A protein surface that mixes hydrophobic side chains with lysine and arginine poses a chemical problem: covering it releases water from nonpolar groups, but may also strip water from charges. Our site, a largely helical face of a bacterial TfoX C-terminal domain-containing protein, is such a surface, and the binder is a nanobody.

Target sequence: MRNIGPVSRRWLAEVDVYDLADLKQVGVIGTYRMVCAVKGKKVSLNLLWALEGALQEIDCRDLSPECKAELKQLL

Starting nanobody: QVQLVESGGGLVQAGGSLRLSCAASGFAFSKYLMAWYRQAPGKQRELVAAILGSRYAIYADFVKGRFTISRGNAKNTVYLQMNSLSVEDTAVYYCATDVPGDLLGVNFYWGQGTQVTVSS

Folding the sequences together gives this model.
Amino acid sequence: MRNIGPVSRRWLAEVDVYDLADLKQVGVIGTYRMVCAVKGKKVSLNLLWALEGALQEIDCRDLSPECKAELKQLL
Amino acid sequence: QVQLVESGGGLVQAGGSLRLSCAASGFAFSKYLMAWYRQAPGKQRELVAAILGSRYAIYADFVKGRFTISRGNAKNTVYLQMNSLSVEDTAVYYCATDVPGDLLGVNFYWGQGTQVTVSS
Repeated sequence: MRNIGPVSRRWLAEVDVYDLADLKQVGVIGTYRMVCAVKGKKVSLNLLWALEGALQEIDCRDLSPECKAELKQLL
Repeated sequence: QVQLVESGGGLVQAGGSLRLSCAASGFAFSKYLMAWYRQAPGKQRELVAAILGSRYAIYADFVKGRFTISRGNAKNTVYLQMNSLSVEDTAVYYCATDVPGDLLGVNFYWGQGTQVTVSS
């Protein structure tokens, strides 16, 4: 998945998210929350941005401020 | 105010079973993450199982099919069925949730914990 490095890929594997199909089924917010549950703490919002960028198939640095604001409100 | 009250812990022989319950109040729980964690003396708290909404559940690798997380919507209660218990399962078990969240990340609320002791 785009934007997802080896450490984040390992975290996603712990929550049974291996590819874009899994990410679409669980959702970006759900995936982020499950990773936080596995880690027992709030992880960086950079993961949330990386997941949304992966879903849209773009560099997460290209996410709009409006998109990021909407994601934060859903948390 | 979010409240989580665990029950069902106790002393059990290896190979035995326990069912933990966590009564939840103070939030609309049907779509929020509920989880069980455990902490043994001298160890870090670790995830046992989590359930997102009513349908998506994950388990830590050490569970190996022995535990099942579920929820009873009518009772605002989440359960952990624990089978084939071993001494390594001895810990305080905590119920947790990420509601309500008004922060940037997951905001965990924790219960007081219930002791599970597995004797050999």

All structures and binding effects here are computed, not measured, and may be mistaken. Each design is made from, and compared with, the best one so far, which we call the baseline.

Under the V106R variant, interaction with the target is predicted to be disfavoured. The mutation replaces a small, branched hydrocarbon in CDR3 with a long cation. Neither this design nor the starting one can be placed reliably on the target, so contacts cannot explain the result, though repulsion from the site's basic residues is plausible. The baseline is unchanged.

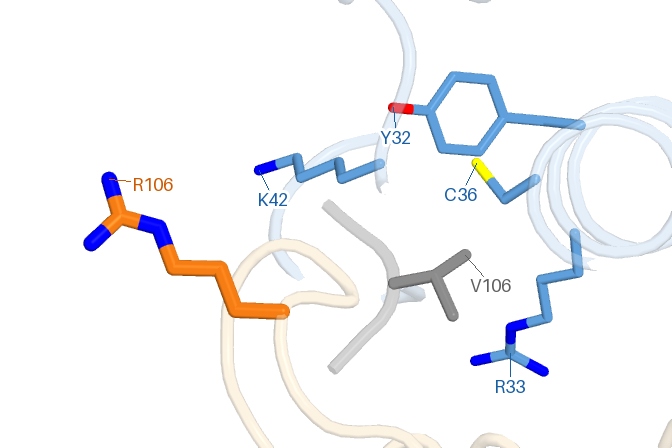
V106R, with the old side chain in gray, the new one in orange, and target Tyr32, Arg33, Cys36 and Lys42 in blue. Throughout, dashed lines are the polar contacts of just the one model drawn; some don't hold up in repeat predictions, and the text doesn't count them.

With L103E/L104D, the predicted affinity of the binder for the target rises. Two CDR3 leucines become acids, and the nanobody now takes up a defined position. Its Asp104 forms a salt bridge with target Lys72, while its Glu103 grazes target Lys42. Charge complementarity is a likely reason, although we cannot divide the credit between the mutations. Both enter the baseline.

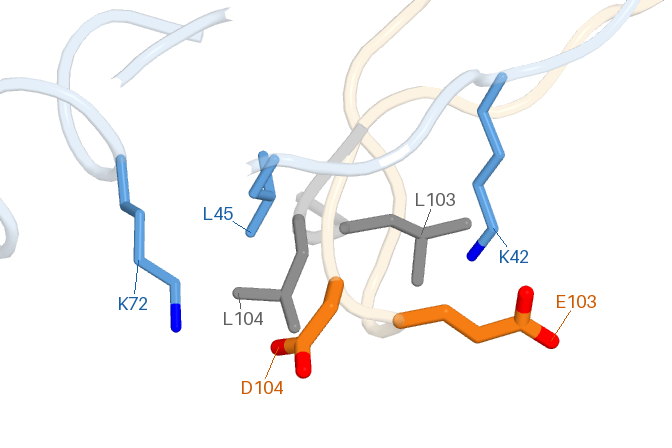
L103E/L104D beside target Lys42, Leu45 and Lys72.

When Y56D is introduced into the baseline, modelled binding is greatly weakened. Tyr56, in CDR2, hydrogen-bonds to the backbone of target Val15 and rests against target Val26 and Met34. With aspartate there, no dependable bound structure emerges. A short carboxylate presumably covers this nonpolar patch poorly and is costly to dehydrate. We keep the tyrosine.

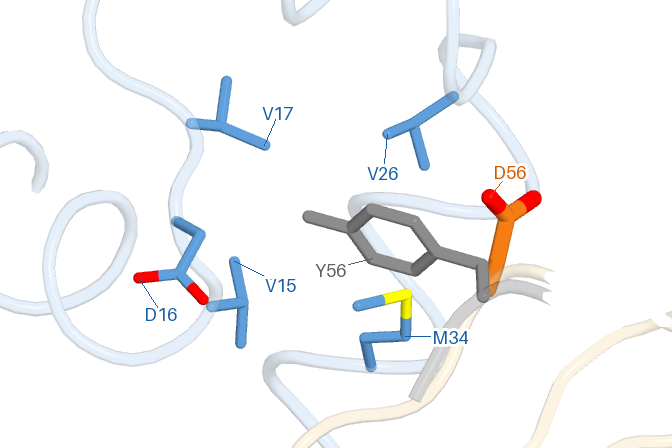
Y56D with target Val15, Asp16, Val26 and Met34.

Introduced into this binder, R55G is a large improvement for predicted binding. Neither arginine nor glycine at this CDR2 position holds a lasting contact with the target, so the effect appears indirect. Binder Leu52 gains packing against target Arg33, while binder Asp98 loses a backbone hydrogen bond to it. Glycine may let the loop settle differently, or removing a cation may help near a basic surface. Gly55 is carried forward.

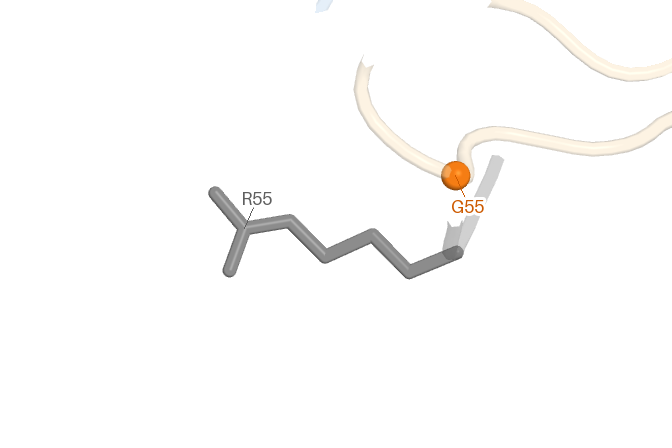
R55G, with no target residue near enough to be drawn.

L33V/Y56K/G105W leaves the nanobody a much weaker binder in the prediction. In the baseline, CDR1 Leu33 lies against target Arg33, Met34 and Ala37, binder Tyr56 covers its nonpolar patch, and CDR3 Gly105 skims target Tyr32, Lys42, Leu45 and Leu75. The variant has no reliable placement. Shortening the first side chain, charging the second or enlarging the third could each be responsible, and none is retained.

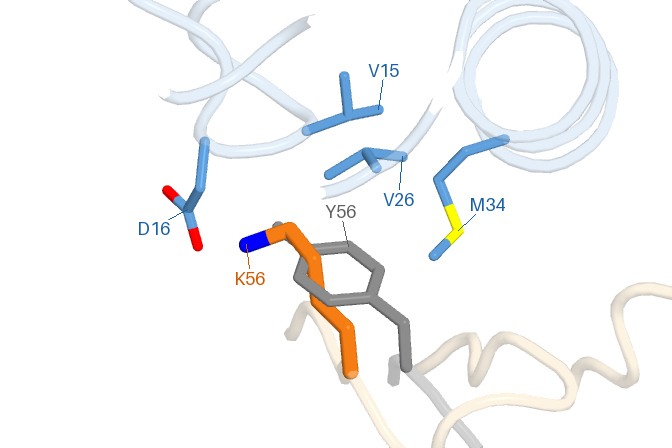
The Y56K mutation with target Val15, Asp16, Val26 and Met34.

Under the Y56D/E103Q/D104S variant, interaction with the target is expected to be disfavoured. Binder Asp56 lacks the tyrosine's hydrogen bond and only brushes target Val26 and Met34. In CDR3, neutral Gln103 and Ser104 make no persistent contacts, giving up the salt bridges that the baseline acids form with target Lys42 and Lys72, respectively. New packing of binder Phe108 against target Gly40 apparently cannot offset these losses, and the baseline stands.

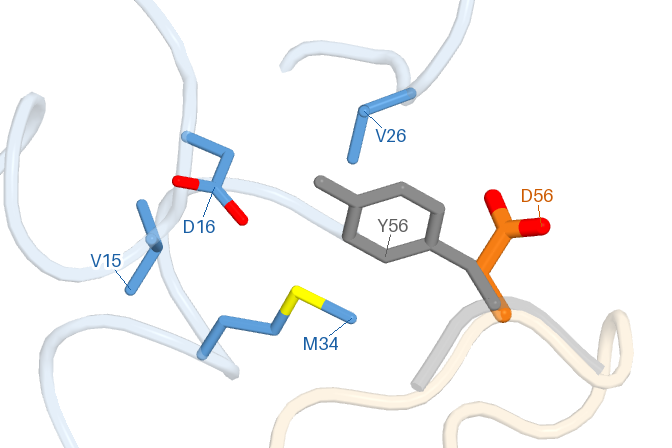
The Y56D mutation among target Val15, Asp16, Val26 and Met34.

With A57T/G101V/V106I, computed affinity rises. In CDR2, Thr57 touches target Met34 as lightly as alanine does, and CDR3 position 101 has no stable contact before or after. The clearest change is at binder position 106, where valine meets target Cys36 and Leu75 but isoleucine reaches target Tyr32, Arg33 and Cys36. Its extra carbon may fit the helix better, but this design does not isolate that effect. All three mutations join the baseline.

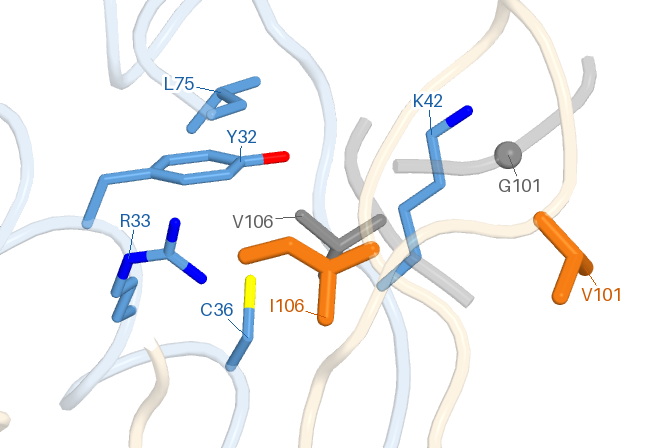
V106I and G101V with target Tyr32, Arg33, Cys36, Lys42 and Leu75.

When P100L is introduced into the baseline, binding is predicted to improve. Neither residue at this CDR3 position engages the target steadily, so the contacts offer no explanation. Proline restricts the backbone, and replacing it might let the loop adopt a more suitable shape. Leu100 is kept.

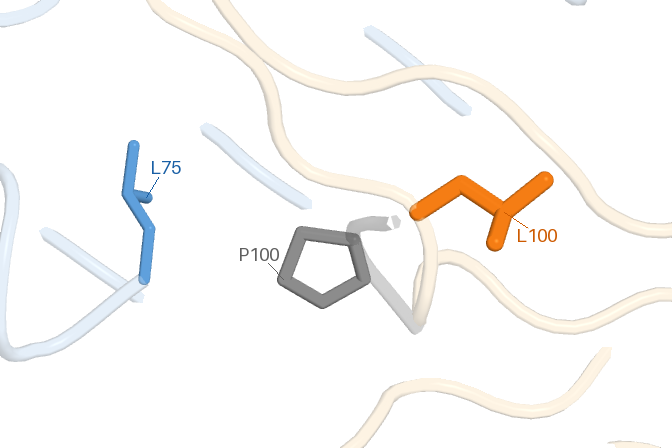
P100L and target Leu75.

Introduced into this binder, Y56V is a roughly neutral change for modelled binding. Valine still packs against target Met34, but loses the tyrosine's contact with target Val26 and its hydrogen bond to target Val15. Compare this with aspartate: nonpolar character seems to matter more at this position than the ring or its hydroxyl. With no clear gain, the baseline retains Tyr56.

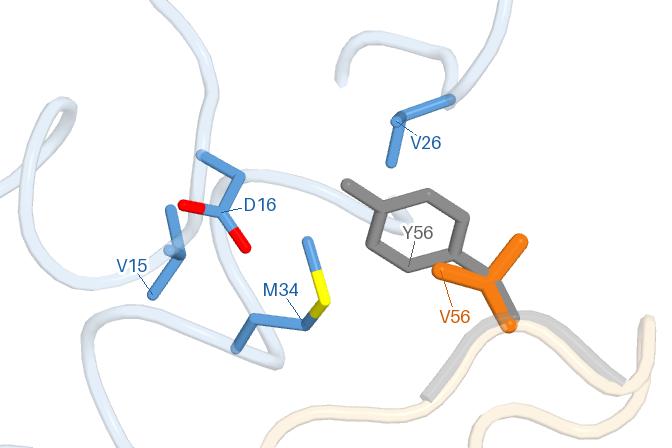
Y56V beside target Val15, Asp16, Val26 and Met34.

L52D is predicted to leave the nanobody a far weaker binder. Leu52 of CDR2 spans target Gly30, Arg33 and Met34, whereas aspartate reaches only the methionine. Binder Asp98 also loses its packing against target Arg33. An acid near an arginine might look attractive, but this spot seems to call for hydrocarbon, which can lie along the nonpolar stem of that side chain. Leu52 stays.

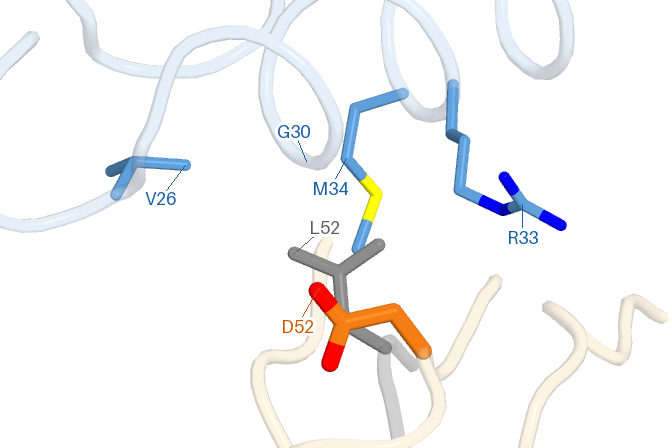
L52D with target Val26, Gly30, Arg33 and Met34.

With G105W, predicted affinity falls sharply. The CDR3 glycine makes only glancing contact with target Tyr32, Lys42 and Leu45, while tryptophan presses against target Lys42, Leu45 and Leu75. Its neighbours lose out: binder Asp102 gives up its salt bridge to target Lys42, binder Asp104 its packing on that lysine, and binder Ile106 its contact with target Arg33. The bulky ring probably displaces the loop, so we keep glycine.

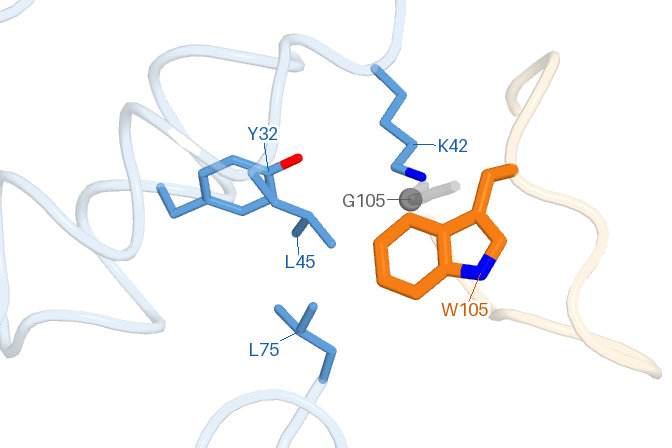
G105W, with the old binder laid onto the new pose, beside target Tyr32, Lys42, Leu45 and Leu75.

When L52M/T57K is introduced into the baseline, computed binding is greatly weakened. In CDR2, Met52 keeps the leucine's contacts with target Gly30 and Met34 but misses target Arg33, and Lys57 loses the threonine's light touch on target Met34. A more flexible side chain, an added positive charge or both could account for the drop. Neither mutation is adopted.

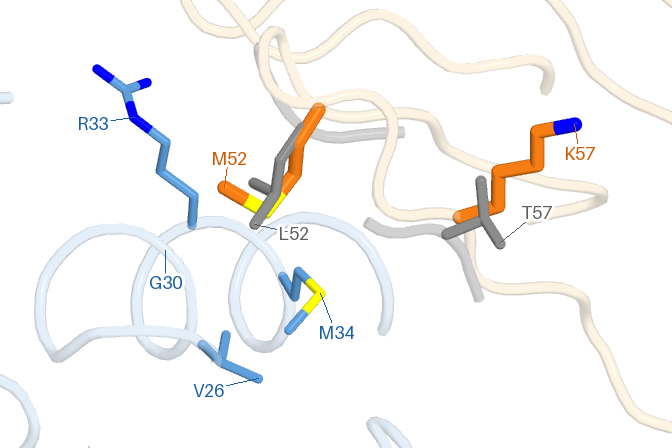
L52M/T57K near target Val26, Gly30, Arg33 and Met34.

Introduced into this binder, Y56I is expected to be about neutral for binding. Isoleucine rests on target Val26, without the tyrosine's hydrogen bond or its packing against target Met34. As with valine, partial hydrophobic coverage of this patch appears to be enough. The baseline does not change.

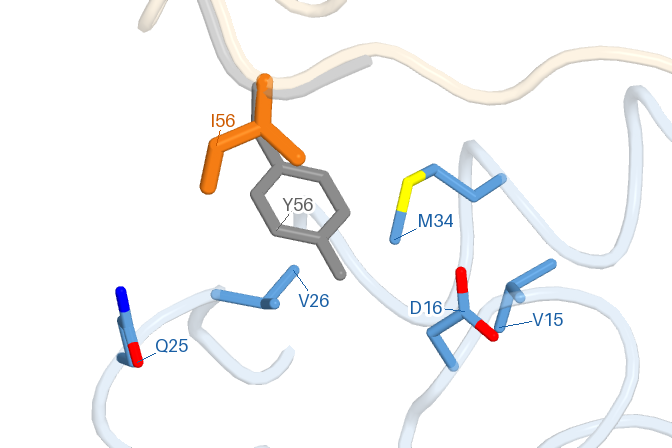
Y56I with target Val15, Asp16, Gln25, Val26 and Met34.

D98P/D102A/E103R leaves the nanobody a much weaker predicted binder. Of these CDR3 acids, Asp98 packs and forms a salt bridge with target Arg33, Asp102 pairs with target Lys42, and Glu103 grazes target Leu45 and Lys72. None of their replacements holds a contact. Other interactions disappear too, including the hydrogen bond from binder Lys31 to the backbone of target Leu75. Lost charge pairing is a likely cause, though proline may also distort the loop. The acids remain in the baseline.

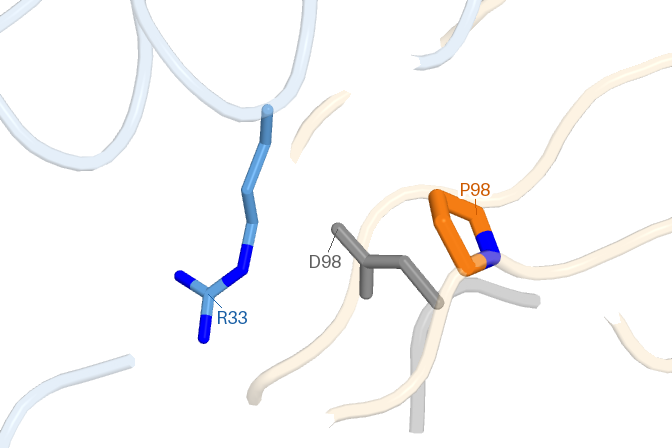
The D98P mutation beside target Arg33.

With L52F, we have what is modelled to be a far weaker binder. Phenylalanine contacts target Arg33 and Met34 but, unlike leucine, not target Gly30. The disturbance extends to CDR1, where Leu33 comes away from target Arg33 and Met34, and Lys31 loses its hydrogen bond to target Leu75. Hydrophobicity alone seems insufficient here, since the ring may be too large for the binder to seat properly. We retain leucine.

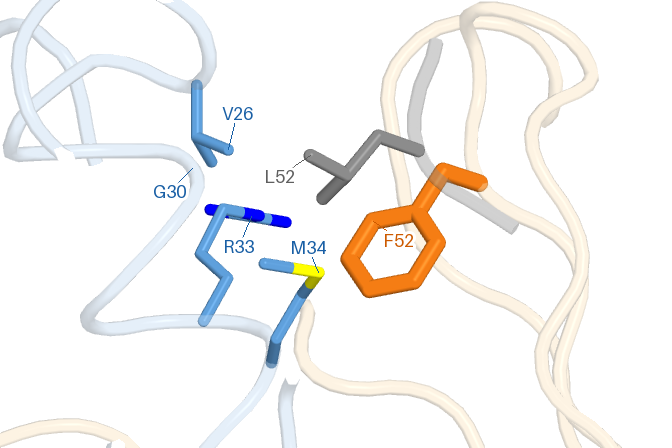
L52F among target Val26, Gly30, Arg33 and Met34.

Under the K31N/A50S/D98F variant, interaction with the target is predicted to be strongly disfavoured. In CDR1, Asn31 exchanges the lysine's bond to target Leu75 for a backbone hydrogen bond with target Arg33. In CDR2, Ser50 skims target Met34 and Ala37 just as alanine does. In CDR3, Phe98 lies against target Arg33, Cys36 and Ala37 but cannot replace the aspartate's salt bridge, and the bridge from binder Asp102 to target Lys42 also goes. Added packing may be poor compensation for ion pairs, although no single mutation can be blamed. The baseline is retained.

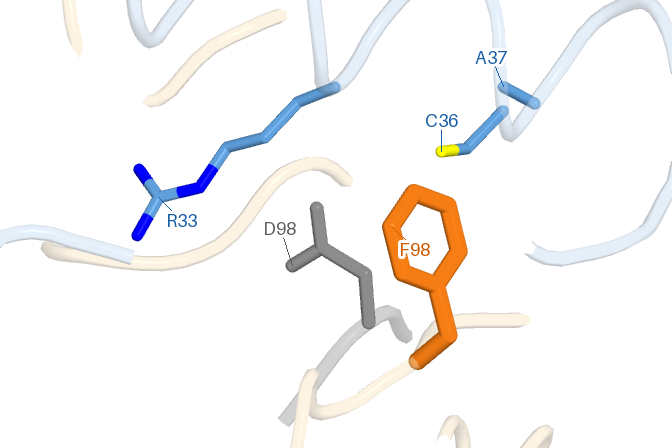
The D98F mutation with target Arg33, Cys36 and Ala37.

The best design of the series carries R55G/A57T/P100L/G101V/L103E/L104D/V106I. It is predicted to bind far better than the starting nanobody, and its interface is modelled with confidence.

Its sequence: QVQLVESGGGLVQAGGSLRLSCAASGFAFSKYLMAWYRQAPGKQRELVAAILGSGYTIYADFVKGRFTISRGNAKNTVYLQMNSLSVEDTAVYYCATDVLVDEDGINFYWGQGTQVTVSS

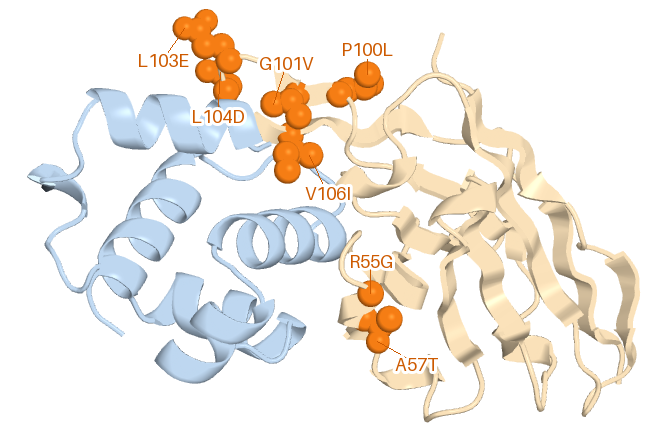
The whole final complex, with the target in pale blue, the binder in pale orange, and side chains that differ from the start as orange spheres.

For this target, the predictions favour a close hydrophobic fit along the helix bearing its Arg33 and Met34. Binder Leu33, Leu52, Ile58, Ile106 and Phe108 provide that cover, with framework Tyr37 and Leu47 reaching target Ala37 and Val38, respectively. Binder position 52 appears selective for leucine, whereas position 56 accepts tyrosine, valine or isoleucine about equally.

Around this core, the predictions favour an acidic CDR3, with binder Asp98 paired to target Arg33, binder Asp102 paired to target Lys42, and acids rather than leucines at binder positions 103 and 104 taken together. They also favour Gly55 and Leu100 in the binder, apparently for indirect reasons. The changes to avoid are charge at binder positions 52, 56 and 106, bulky rings in place of binder Leu52 or Gly105, and removal of the acids that face the target's basic side chains.